Mutations in a minibinder against a tail assembly chaperone

A tryptophan sits midway along a helical stretch of the target, a tail assembly chaperone from unclassified Caudoviricetes, among a mixture of polar and hydrophobic side chains. The starting design, a 90-residue minibinder, meets this stretch mainly with helices 2, 3 and 4. Every structure and binding effect described here is computed, not measured.

Target sequence: MTNNPGGQLAGDRAHSLAMIMLRAERESQMQKWGVQRHPDGTGGEMAAKFAEQWKTVCDIKNSLDNDDWATIAAEEFFEVLAETDPDKLLNEVTQLTAVGLAWMENLIVNKRKREGS

Starting design: MKEDDKFLNELVKDKNLKEKLLKAFLNKESVLDIMADYYYKPIKKLFKYFILKGFDEKEEEKLRKRLGHKLGDFLQKILEEIKEEVKKMK

Computed backbone of the complex, before any changes:
Amino acid sequence: MTNNPGGQLAGDRAHSLAMIMLRAERESQMQKWGVQRHPDGTGGEMAAKFAEQWKTVCDIKNSLDNDDWATIAAEEFFEVLAETDPDKLLNEVTQLTAVGLAWMENLIVNKRKREGS
Amino acid sequence: MKEDDKFLNELVKDKNLKEKLLKAFLNKESVLDIMADYYYKPIKKLFKYFILKGFDEKEEEKLRKRLGHKLGDFLQKILEEIKEEVKKMK
């Protein structure tokens, strides 16, 4: 396996920029709406079935080397919708957020590639 | 076993679903519309049945929820079959 310091540095910069963008968005939301408190809204009867379906879709795509961000995010989103235990739900929302962050990093890297050409 | 179950089971059947989904997976196409359409058509048929029979809101809701679960179970079965077939292609 070949070390790629340029790839590691590009990944670090993408992560840093993504975190700056998330902080700015959270600040904007806070300025607009202040502190928000809402019920979770999770736990519908079909949510667990949808979560299982999208997990299977993800597995099929992975087997075909055809993963994509939208499918990964859909599975995680339905896993959030299916969860009602507050501690487990915090974990699921963390996972959904991390998928969003990784996706942002990928978009940032791709944008830099287009503009550096 | 009930007449309702027989009716719902007929709505759930879709002989072309597996072929459509497998083709979409292999062609790297979206499966979302195929999955959504699979739910939409039987639910539309159930609603039409209640329009023709005389609409009973409580009975419609009861059968619609049962239909949703049956549709989900069938779709999951088809997806699991596809998953196993794709594994064998490797």
């Amino acid at each position: 396996m070949t070390n790629n310091p340029g790839g590691q540095l590009a990944g670090d910069r993408a992560h840093s920029l993504a975190m700056i963008m998330l902080r700015a968005e959270r600040e904007s939301q806070m300025q607009k709406w202040g502190v928000q408190r809402h019920p979770d809204g999770t736990g519908g009867e079909m949510a667990a079935k949808f979560a299982e379906q999208w997990k299977t879709v993800c597995d099929i795509k992975n087997s075909l080397d055809n993963d994509d961000w939208a499918t990964i995010a859909a599975e995680e989103f339905f896993e959030v919708l299916a969860e009602t235990d507050p501690d487990k739900l915090l974990n699921e929302v963390t996972q959904l957020t991390a998928v969003g962050l990784a996706w942002m990093e990928n978009l940032i890297v791709n944008k830099r590639k287009r503009e550096g050409s | 076993m009930k007449e309702d179950d027989k009716f719902l089971n007929e709505l759930v059947k879709d002989k072309n679903l597996k072929e459509k989904l497998l083709k979409a997976f292999l062609n790297k196409e979206s499966v979302l519309d195929i999955m959504a359409d699979y739910y939409y058509k039987p639910i539309k048929k159930l609603f039409k049945y209640f329009i023709l029979k005389g609409f009973d809101e409580k009975e419609e809701e009861k059968l619609r929820k049962r239909l949703g679960h049956k549709l989900g179970d069938f779709l999951q079965k088809i997806l699991e079959e596809i998953k196993e077939e794709v594994k064998k292609m490797k």

Each candidate is made from the best design so far, and its mutations are carried forward only if it improves on that design. Mutated residues always belong to the binder, and the partners they touch belong to the target.

Candidate 1 carries L8I and H69A. Leu8 in helix 1 has no steady target contact, while His69 in helix 4 hydrogen-bonds to Glu45 and rests against Glu45, Met46 and Lys49. With both introduced, predicted affinity holds about steady, and the starting design stays. Ala69 only grazes Met46 and Lys49, which suggests that the histidine's contacts contribute little here.

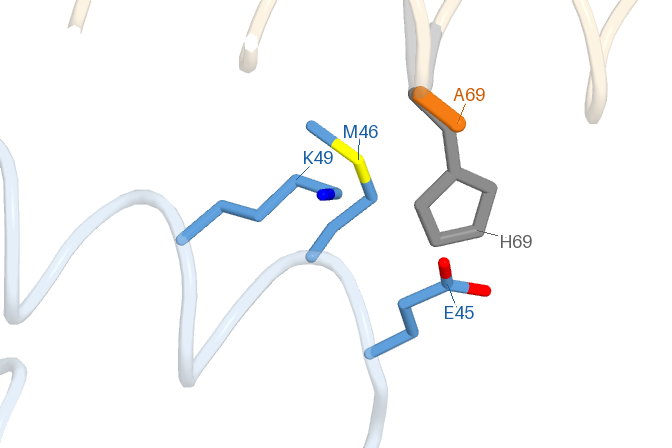
H69A is shown with the old side chain in gray, the new one in orange and target Glu45, Met46 and Lys49 in blue. Each close-up shows one of several predicted models, with close polar atoms joined by dashes; the text counts only contacts that most of the models share.

Candidate 2 makes G72Y, E80V, K83R and V86A in helix 4. The Gly72 backbone hydrogen-bonds to Gln53, Glu80 hydrogen-bonds to Thr56, Lys83 forms a salt bridge with Asp59, and Val86 touches Ser63 and Leu64. The mutant is predicted to bind far less avidly than the best design so far. No reliable complex emerges. Tyrosine may be too bulky where the backbone approaches the target so closely.

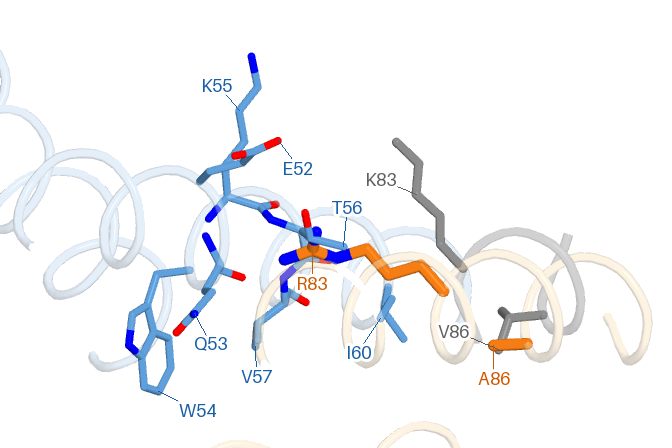
K83R and V86A are overlaid on the earlier design's pose, with target Glu52 through Val57 and Ile60.

Candidate 3 combines L32W, L75Y, L79V and E80D. Leu32 in helix 3 lies against target Trp54. In helix 4, Leu75 meets Gln53, Leu79 spans Gln53, Thr56 and Val57, and Glu80 bonds to Thr56. With these mutations, the binder is expected to bind much less avidly. Its placement is uncertain, perhaps because reshaping several leucines at once spoils a close fit.

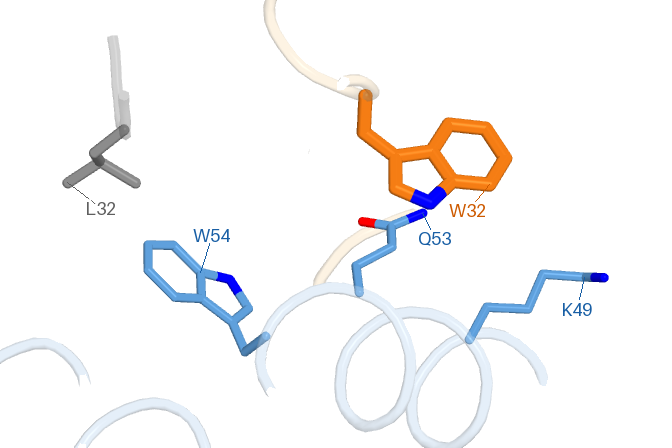
L32W is superimposed on the earlier pose beside target Lys49, Gln53 and Trp54.

Candidate 4 pairs K28A with L75N. Lys28, in the loop between helices 2 and 3, touches target Asn66, and Leu75 leans on Gln53. Together, the changes sharply decrease the binder's computed affinity. The new contacts cannot be assigned, but both side chains lose hydrocarbon surface, and either loss could loosen the packing.

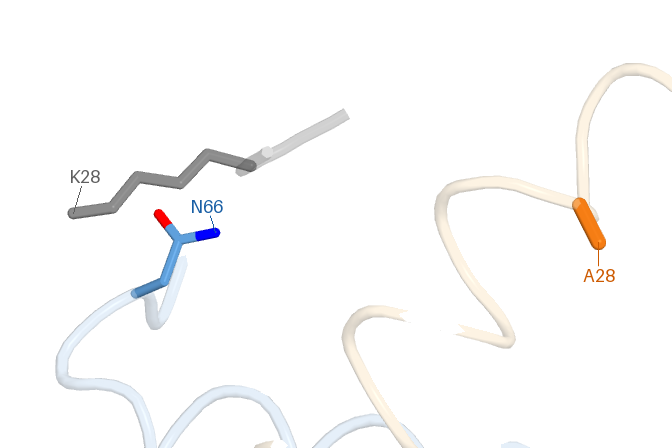
K28A appears on the earlier pose with target Asn66.

Candidate 5 introduces F25A, L26A, L79K and E80M. In helix 2, Phe25 covers target Val57, Ile60 and Lys61, and Leu26 just brushes Leu64. Leu79 also reaches Val57, and Glu80 bonds to Thr56. In this variant, predicted recognition of the target is far poorer, with no dependable binding mode. Removing the aromatic ring and adding a nearby charge plausibly disrupts the hydrophobic centre of the interface.

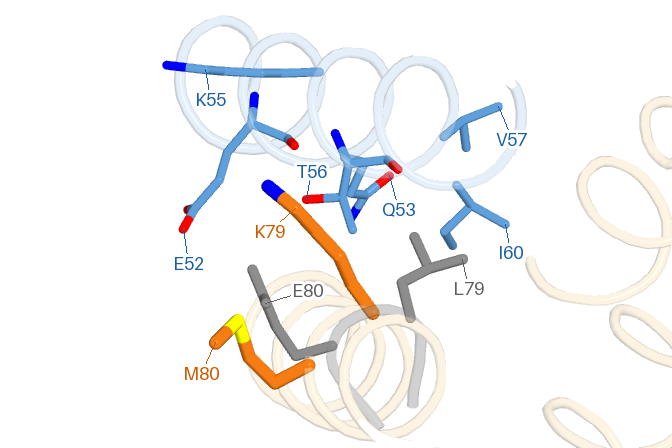
L79K and E80M are laid onto the earlier pose, with target Glu52, Gln53, Lys55, Thr56, Val57 and Ile60.

Candidate 6 places Q76F and L79F on neighbouring turns of helix 4. Gln76 touches Glu52 and hydrogen-bonds to Thr56 and the Gln53 backbone, while Leu79 sits against Gln53, Thr56 and Val57. With the phenylalanines introduced, modelled affinity falls steeply. The bound arrangement is unresolved. Phenylalanine cannot supply the amide's hydrogen bonds, and the rings may crowd the target helix.

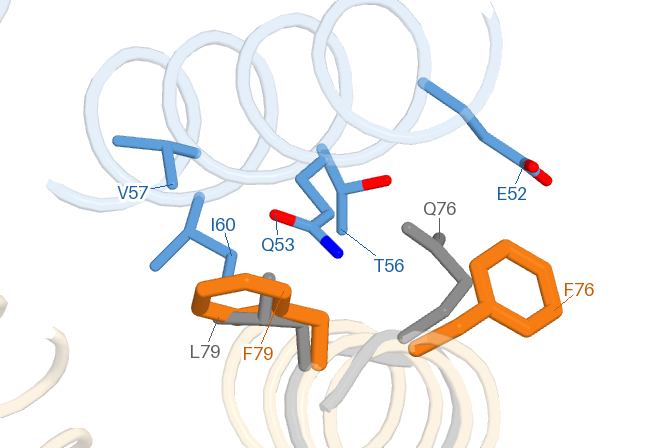
Q76F and L79F are overlaid on the earlier pose, with target Glu52, Gln53, Thr56, Val57 and Ile60.

Candidate 7 carries K28L and L32F, replacing the loop lysine beside target Asn66 and the leucine against Trp54. By prediction, this mutant should bind far less avidly than the best design so far. It cannot be placed with confidence, so contacts do not reveal whether one mutation or the pair is responsible.

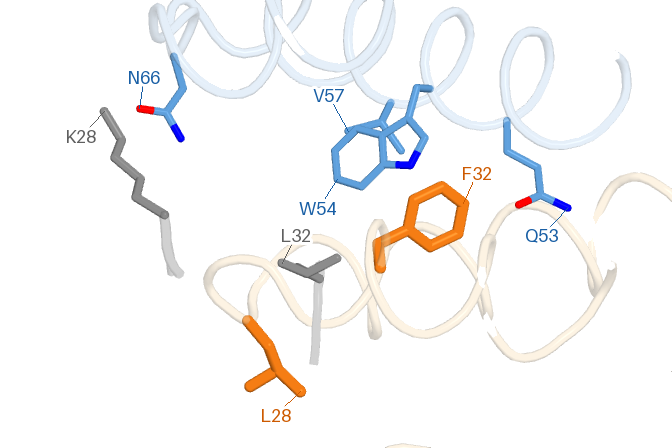
K28L and L32F appear on the earlier pose with target Gln53, Trp54, Val57 and Asn66.

Candidate 8 joins Y39L to L79F. Tyr39 in helix 3 rests on target Phe50 and hydrogen-bonds to Gln53, which Leu79 also touches. With this pair, the binder is expected to hold the target much more weakly, and its orientation is left undefined. Leucine offers neither the ring nor the hydroxyl of tyrosine, and extra bulk at position 79 may add to the cost.

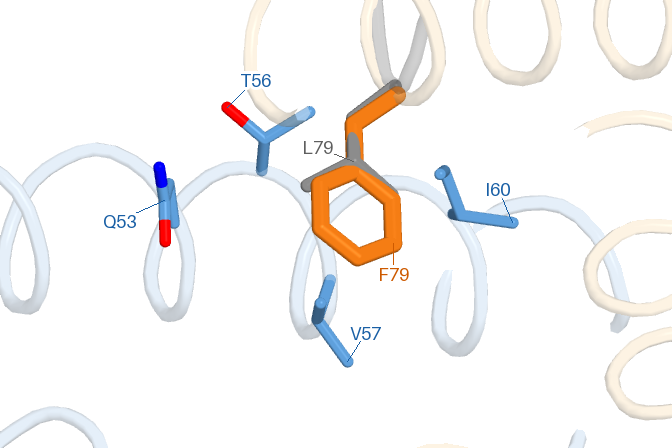
L79F is shown with target Gln53, Thr56, Val57 and Ile60.

Candidate 9 makes L32V and L79R, at the leucine facing Trp54 and the one facing Gln53, Thr56 and Val57. These changes greatly decrease the binder's predicted affinity. No trustworthy structure of the complex results. Valine may fall short of the tryptophan, and arginine would bring a charge into a largely nonpolar contact.

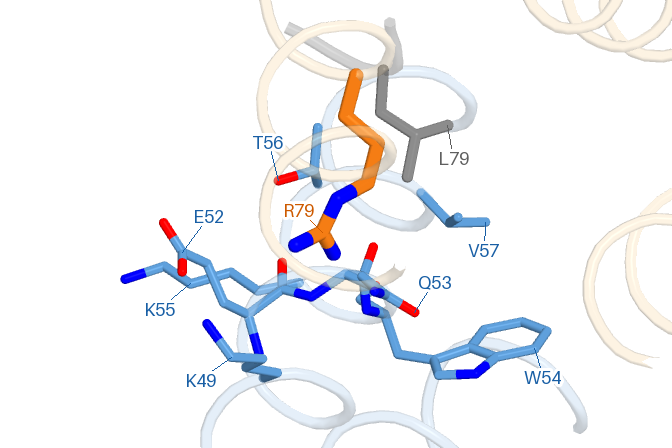
L79R is superimposed on the earlier pose, with target Lys49 and Glu52 through Val57.

Candidate 10 introduces F25Q and V86T. Phe25 lies across Val57, Ile60 and Lys61, while Val86 meets Ser63 and Leu64 at the end of the target helix. In this variant, computed recognition is much poorer, and the new contacts are uncertain. Both mutations add polar groups, which probably suit this hydrophobic patch badly.

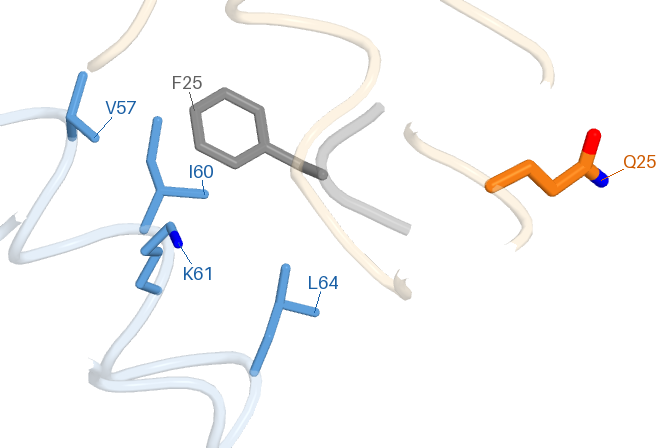
F25Q is laid onto the earlier pose beside target Val57, Ile60, Lys61 and Leu64.

Candidate 11 alters helix 4 with Q76R, L79K, I82V and K83E. Gln76 bonds to Gln53 and Thr56, Leu79 touches both as well as Val57, Ile82 contacts Ile60, and Lys83 pairs with Asp59. With these introduced, predicted affinity drops sharply, and no clear docking is found. Glu83 would face a like charge in target Asp59, and Lys79 could be costly to bury.

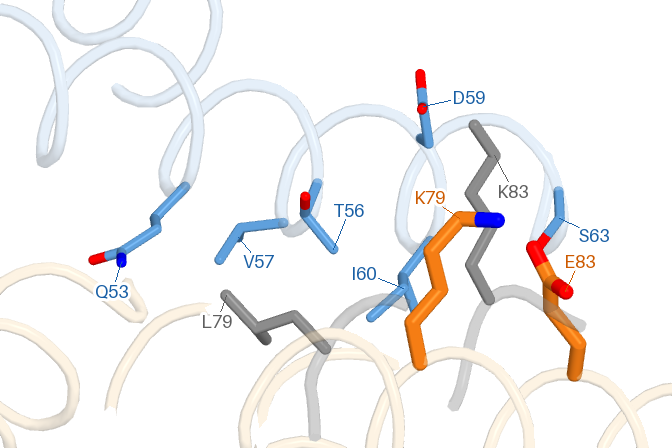
L79K and K83E are shown with target Gln53, Thr56, Val57, Asp59, Ile60 and Ser63.

Candidate 12 combines V31L, Y39S, H69K and V86W. Val31 in helix 3 touches Val57, Tyr39 engages Phe50 and Gln53, His69 bonds to Glu45, and Val86 meets Ser63 and Leu64. The mutant is expected to bind far less avidly than the best design so far. Its geometry on the target is unreliable, though losing the tyrosine and crowding at positions 31 or 86 are possible causes.

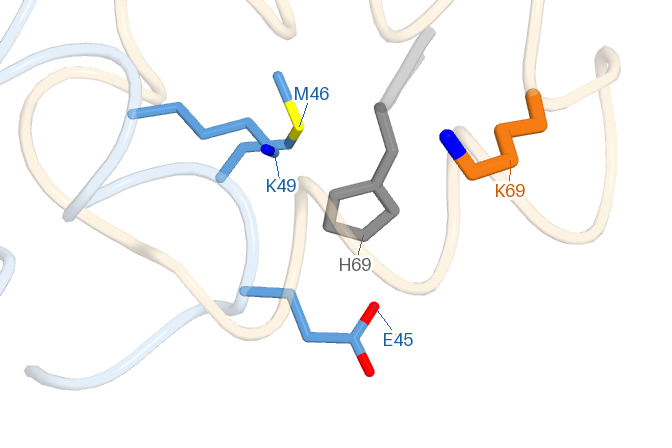
H69K is overlaid on the earlier pose with target Glu45, Met46 and Lys49.

Candidate 13 makes K65R and G72A in helix 4. Lys65 has no steady partner, and the Gly72 backbone hydrogen-bonds to Gln53. With this pair, the binder is predicted to bind more avidly, and it becomes the best design so far. Ala72 keeps the backbone bond and adds contact with Lys49, while Arg65 makes no lasting contact. Elsewhere, binder His69 gains a hydrogen bond to Lys49, and binder Val31 loses touch with Val57. The new methyl group may fill a small gap and steady the helix, although its effect is not separated from that of K65R.

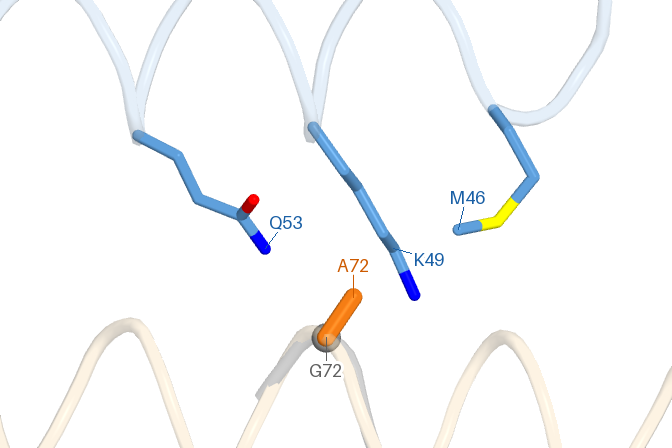
G72A is shown with target Met46, Lys49 and Gln53.

Candidate 14 adds L26I, K28E, H69W and L79Y to candidate 13. In that design, Leu26 touches Leu64, Lys28 touches Asn66, His69 bonds to Glu45 and Lys49, and Leu79 spans Gln53, Thr56 and Val57. The changes greatly decrease the binder's modelled affinity and leave its position in doubt. The larger rings may not fit, and the charge reversal in the loop could also contribute.

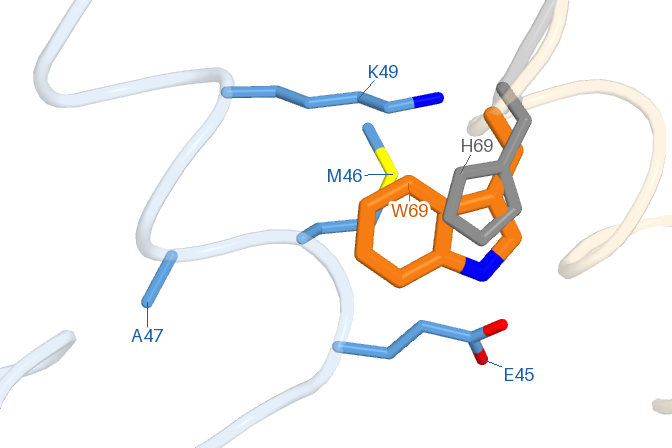
H69W appears on the earlier pose with target Glu45, Met46, Ala47 and Lys49.

Candidate 15 carries K28M, L79F, I82K and K90R. Lys28 meets Asn66, Leu79 and Ile82 reach Val57 and Ile60 respectively, and the terminal Lys90 hydrogen-bonds to the Ser63 backbone. In this variant, predicted recognition is far poorer, without a convincing bound structure. A ring at position 79 and a charge against target Ile60 are both plausible liabilities.

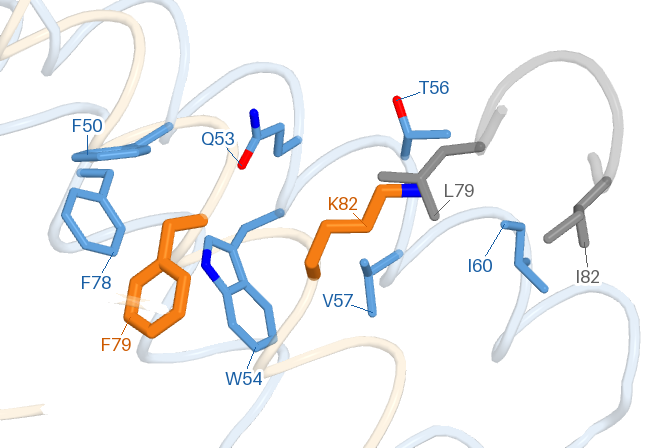
L79F and I82K are laid onto the earlier pose, with target residues including Phe50, Gln53, Trp54, Thr56, Val57 and Ile60.

Candidate 16 combines N16G, K20R, L32F and F47E. Leu32 lies against target Trp54, whereas Asn16 in a loop, Lys20 in helix 2 and Phe47 in helix 3 have no steady target contacts. With these introduced, computed affinity rises, and all four are carried forward alongside K65R and G72A. Phe32 keeps the contact with Trp54, and the others still lack a steady partner. Pairing aromatic rings may improve the packing, but indirect effects of the other mutations cannot be excluded. L32F also occurs in candidate 7, which points to K28L as the likelier problem there, although the backgrounds differ.

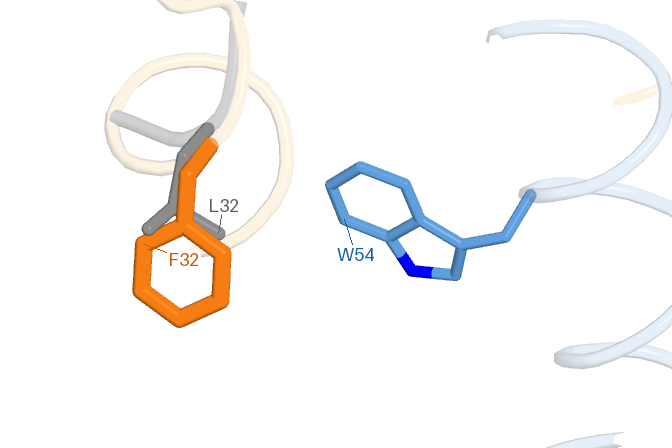
L32F is shown with target Trp54.

Candidate 17 adds L79A and K83D to candidate 16. Leu79 contacts Gln53, Thr56 and Val57, and Lys83 lies along Thr56, Asp59 and Ile60, forming the salt bridge to Asp59. The mutant is predicted to bind far less avidly than the best design so far. Ala79 reaches only Thr56, and Asp83 still touches Ile60 but sets its negative charge near Asp59. Binder Lys90 loses its hold on Ser63, while binder Gln76 gains packing against Gln53. Thinner hydrophobic contact and charge repulsion probably both contribute.

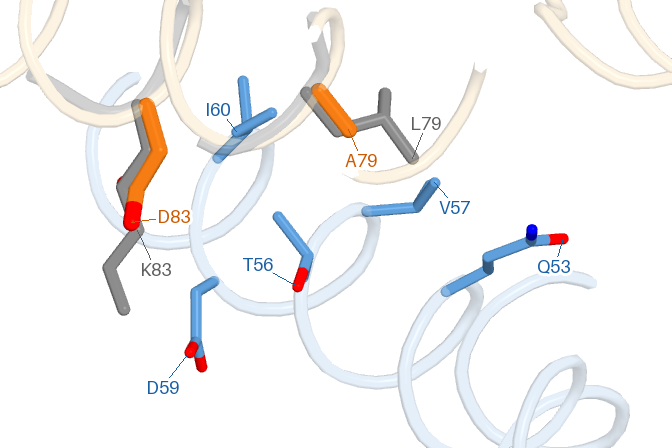
L79A and K83D are shown with target Gln53, Thr56, Val57, Asp59 and Ile60.

Candidate 18 introduces F25Y, L26F, L75K and L79W. Phe25 covers Val57, Ile60 and Lys61, Leu26 meets Leu64, and Leu75 and Leu79 share Gln53. With these mutations, the binder is expected to bind much less avidly. No credible placement results. Larger aromatic groups may overfill the interface, and Lys75 would put a charge where a leucine fits.

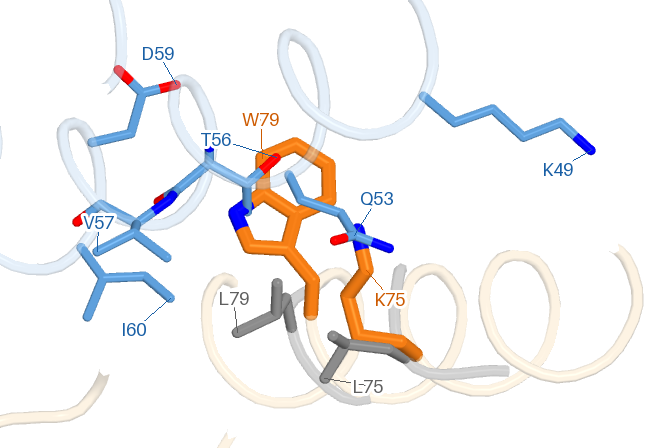
L75K and L79W are superimposed on the earlier pose, with target Lys49, Gln53, Thr56, Val57, Asp59 and Ile60.

The best design overall is candidate 16, which carries N16G, K20R, L32F, F47E, K65R and G72A. It is predicted to bind far better than the starting design, and its interface is modelled with confidence.

Final design: MKEDDKFLNELVKDKGLKERLLKAFLNKESVFDIMADYYYKPIKKLEKYFILKGFDEKEEEKLRRRLGHKLADFLQKILEEIKEEVKKMK

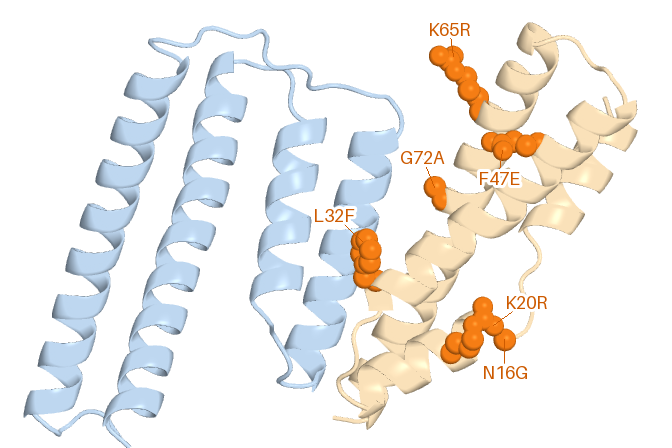
The whole final complex shows the target in pale blue and the binder in pale orange, with side chains that differ from the start as orange spheres.

Against this target, the predictions favor a closely fitted hydrophobic surface over Trp54, Val57, Ile60 and Leu64. The binder supplies it with aromatic Phe25 and Phe32, together with Leu26, Val31, Met35, Leu79, Ile82 and Val86. Leucine looks the safest choice at position 79: every candidate with a smaller, aromatic or charged replacement fares far worse, although none changes that position alone.

The favored design also satisfies the target's polar groups. Binder Tyr39 lays a ring on Phe50 and bonds to Gln53, Leu75 rests against that same glutamine, and Gln76 bonds to its backbone and to Thr56. Binder Asp73 and Lys83 offer opposite charges to target Lys49 and Asp59, while binder Lys28 and Lys90 reach Asn66 and Ser63. Position 72 appears to need a small residue, with alanine in the best design, whereas the His69 side chain seems dispensable in the starting design.

The predictions disfavor bulk at binder position 72, polar or charged groups in place of the hydrophobic contacts, an acidic residue opposite target Asp59, and replacement of binder Lys28, Tyr39 or Gln76. Each of these preferences is inferred from mutations made in combination.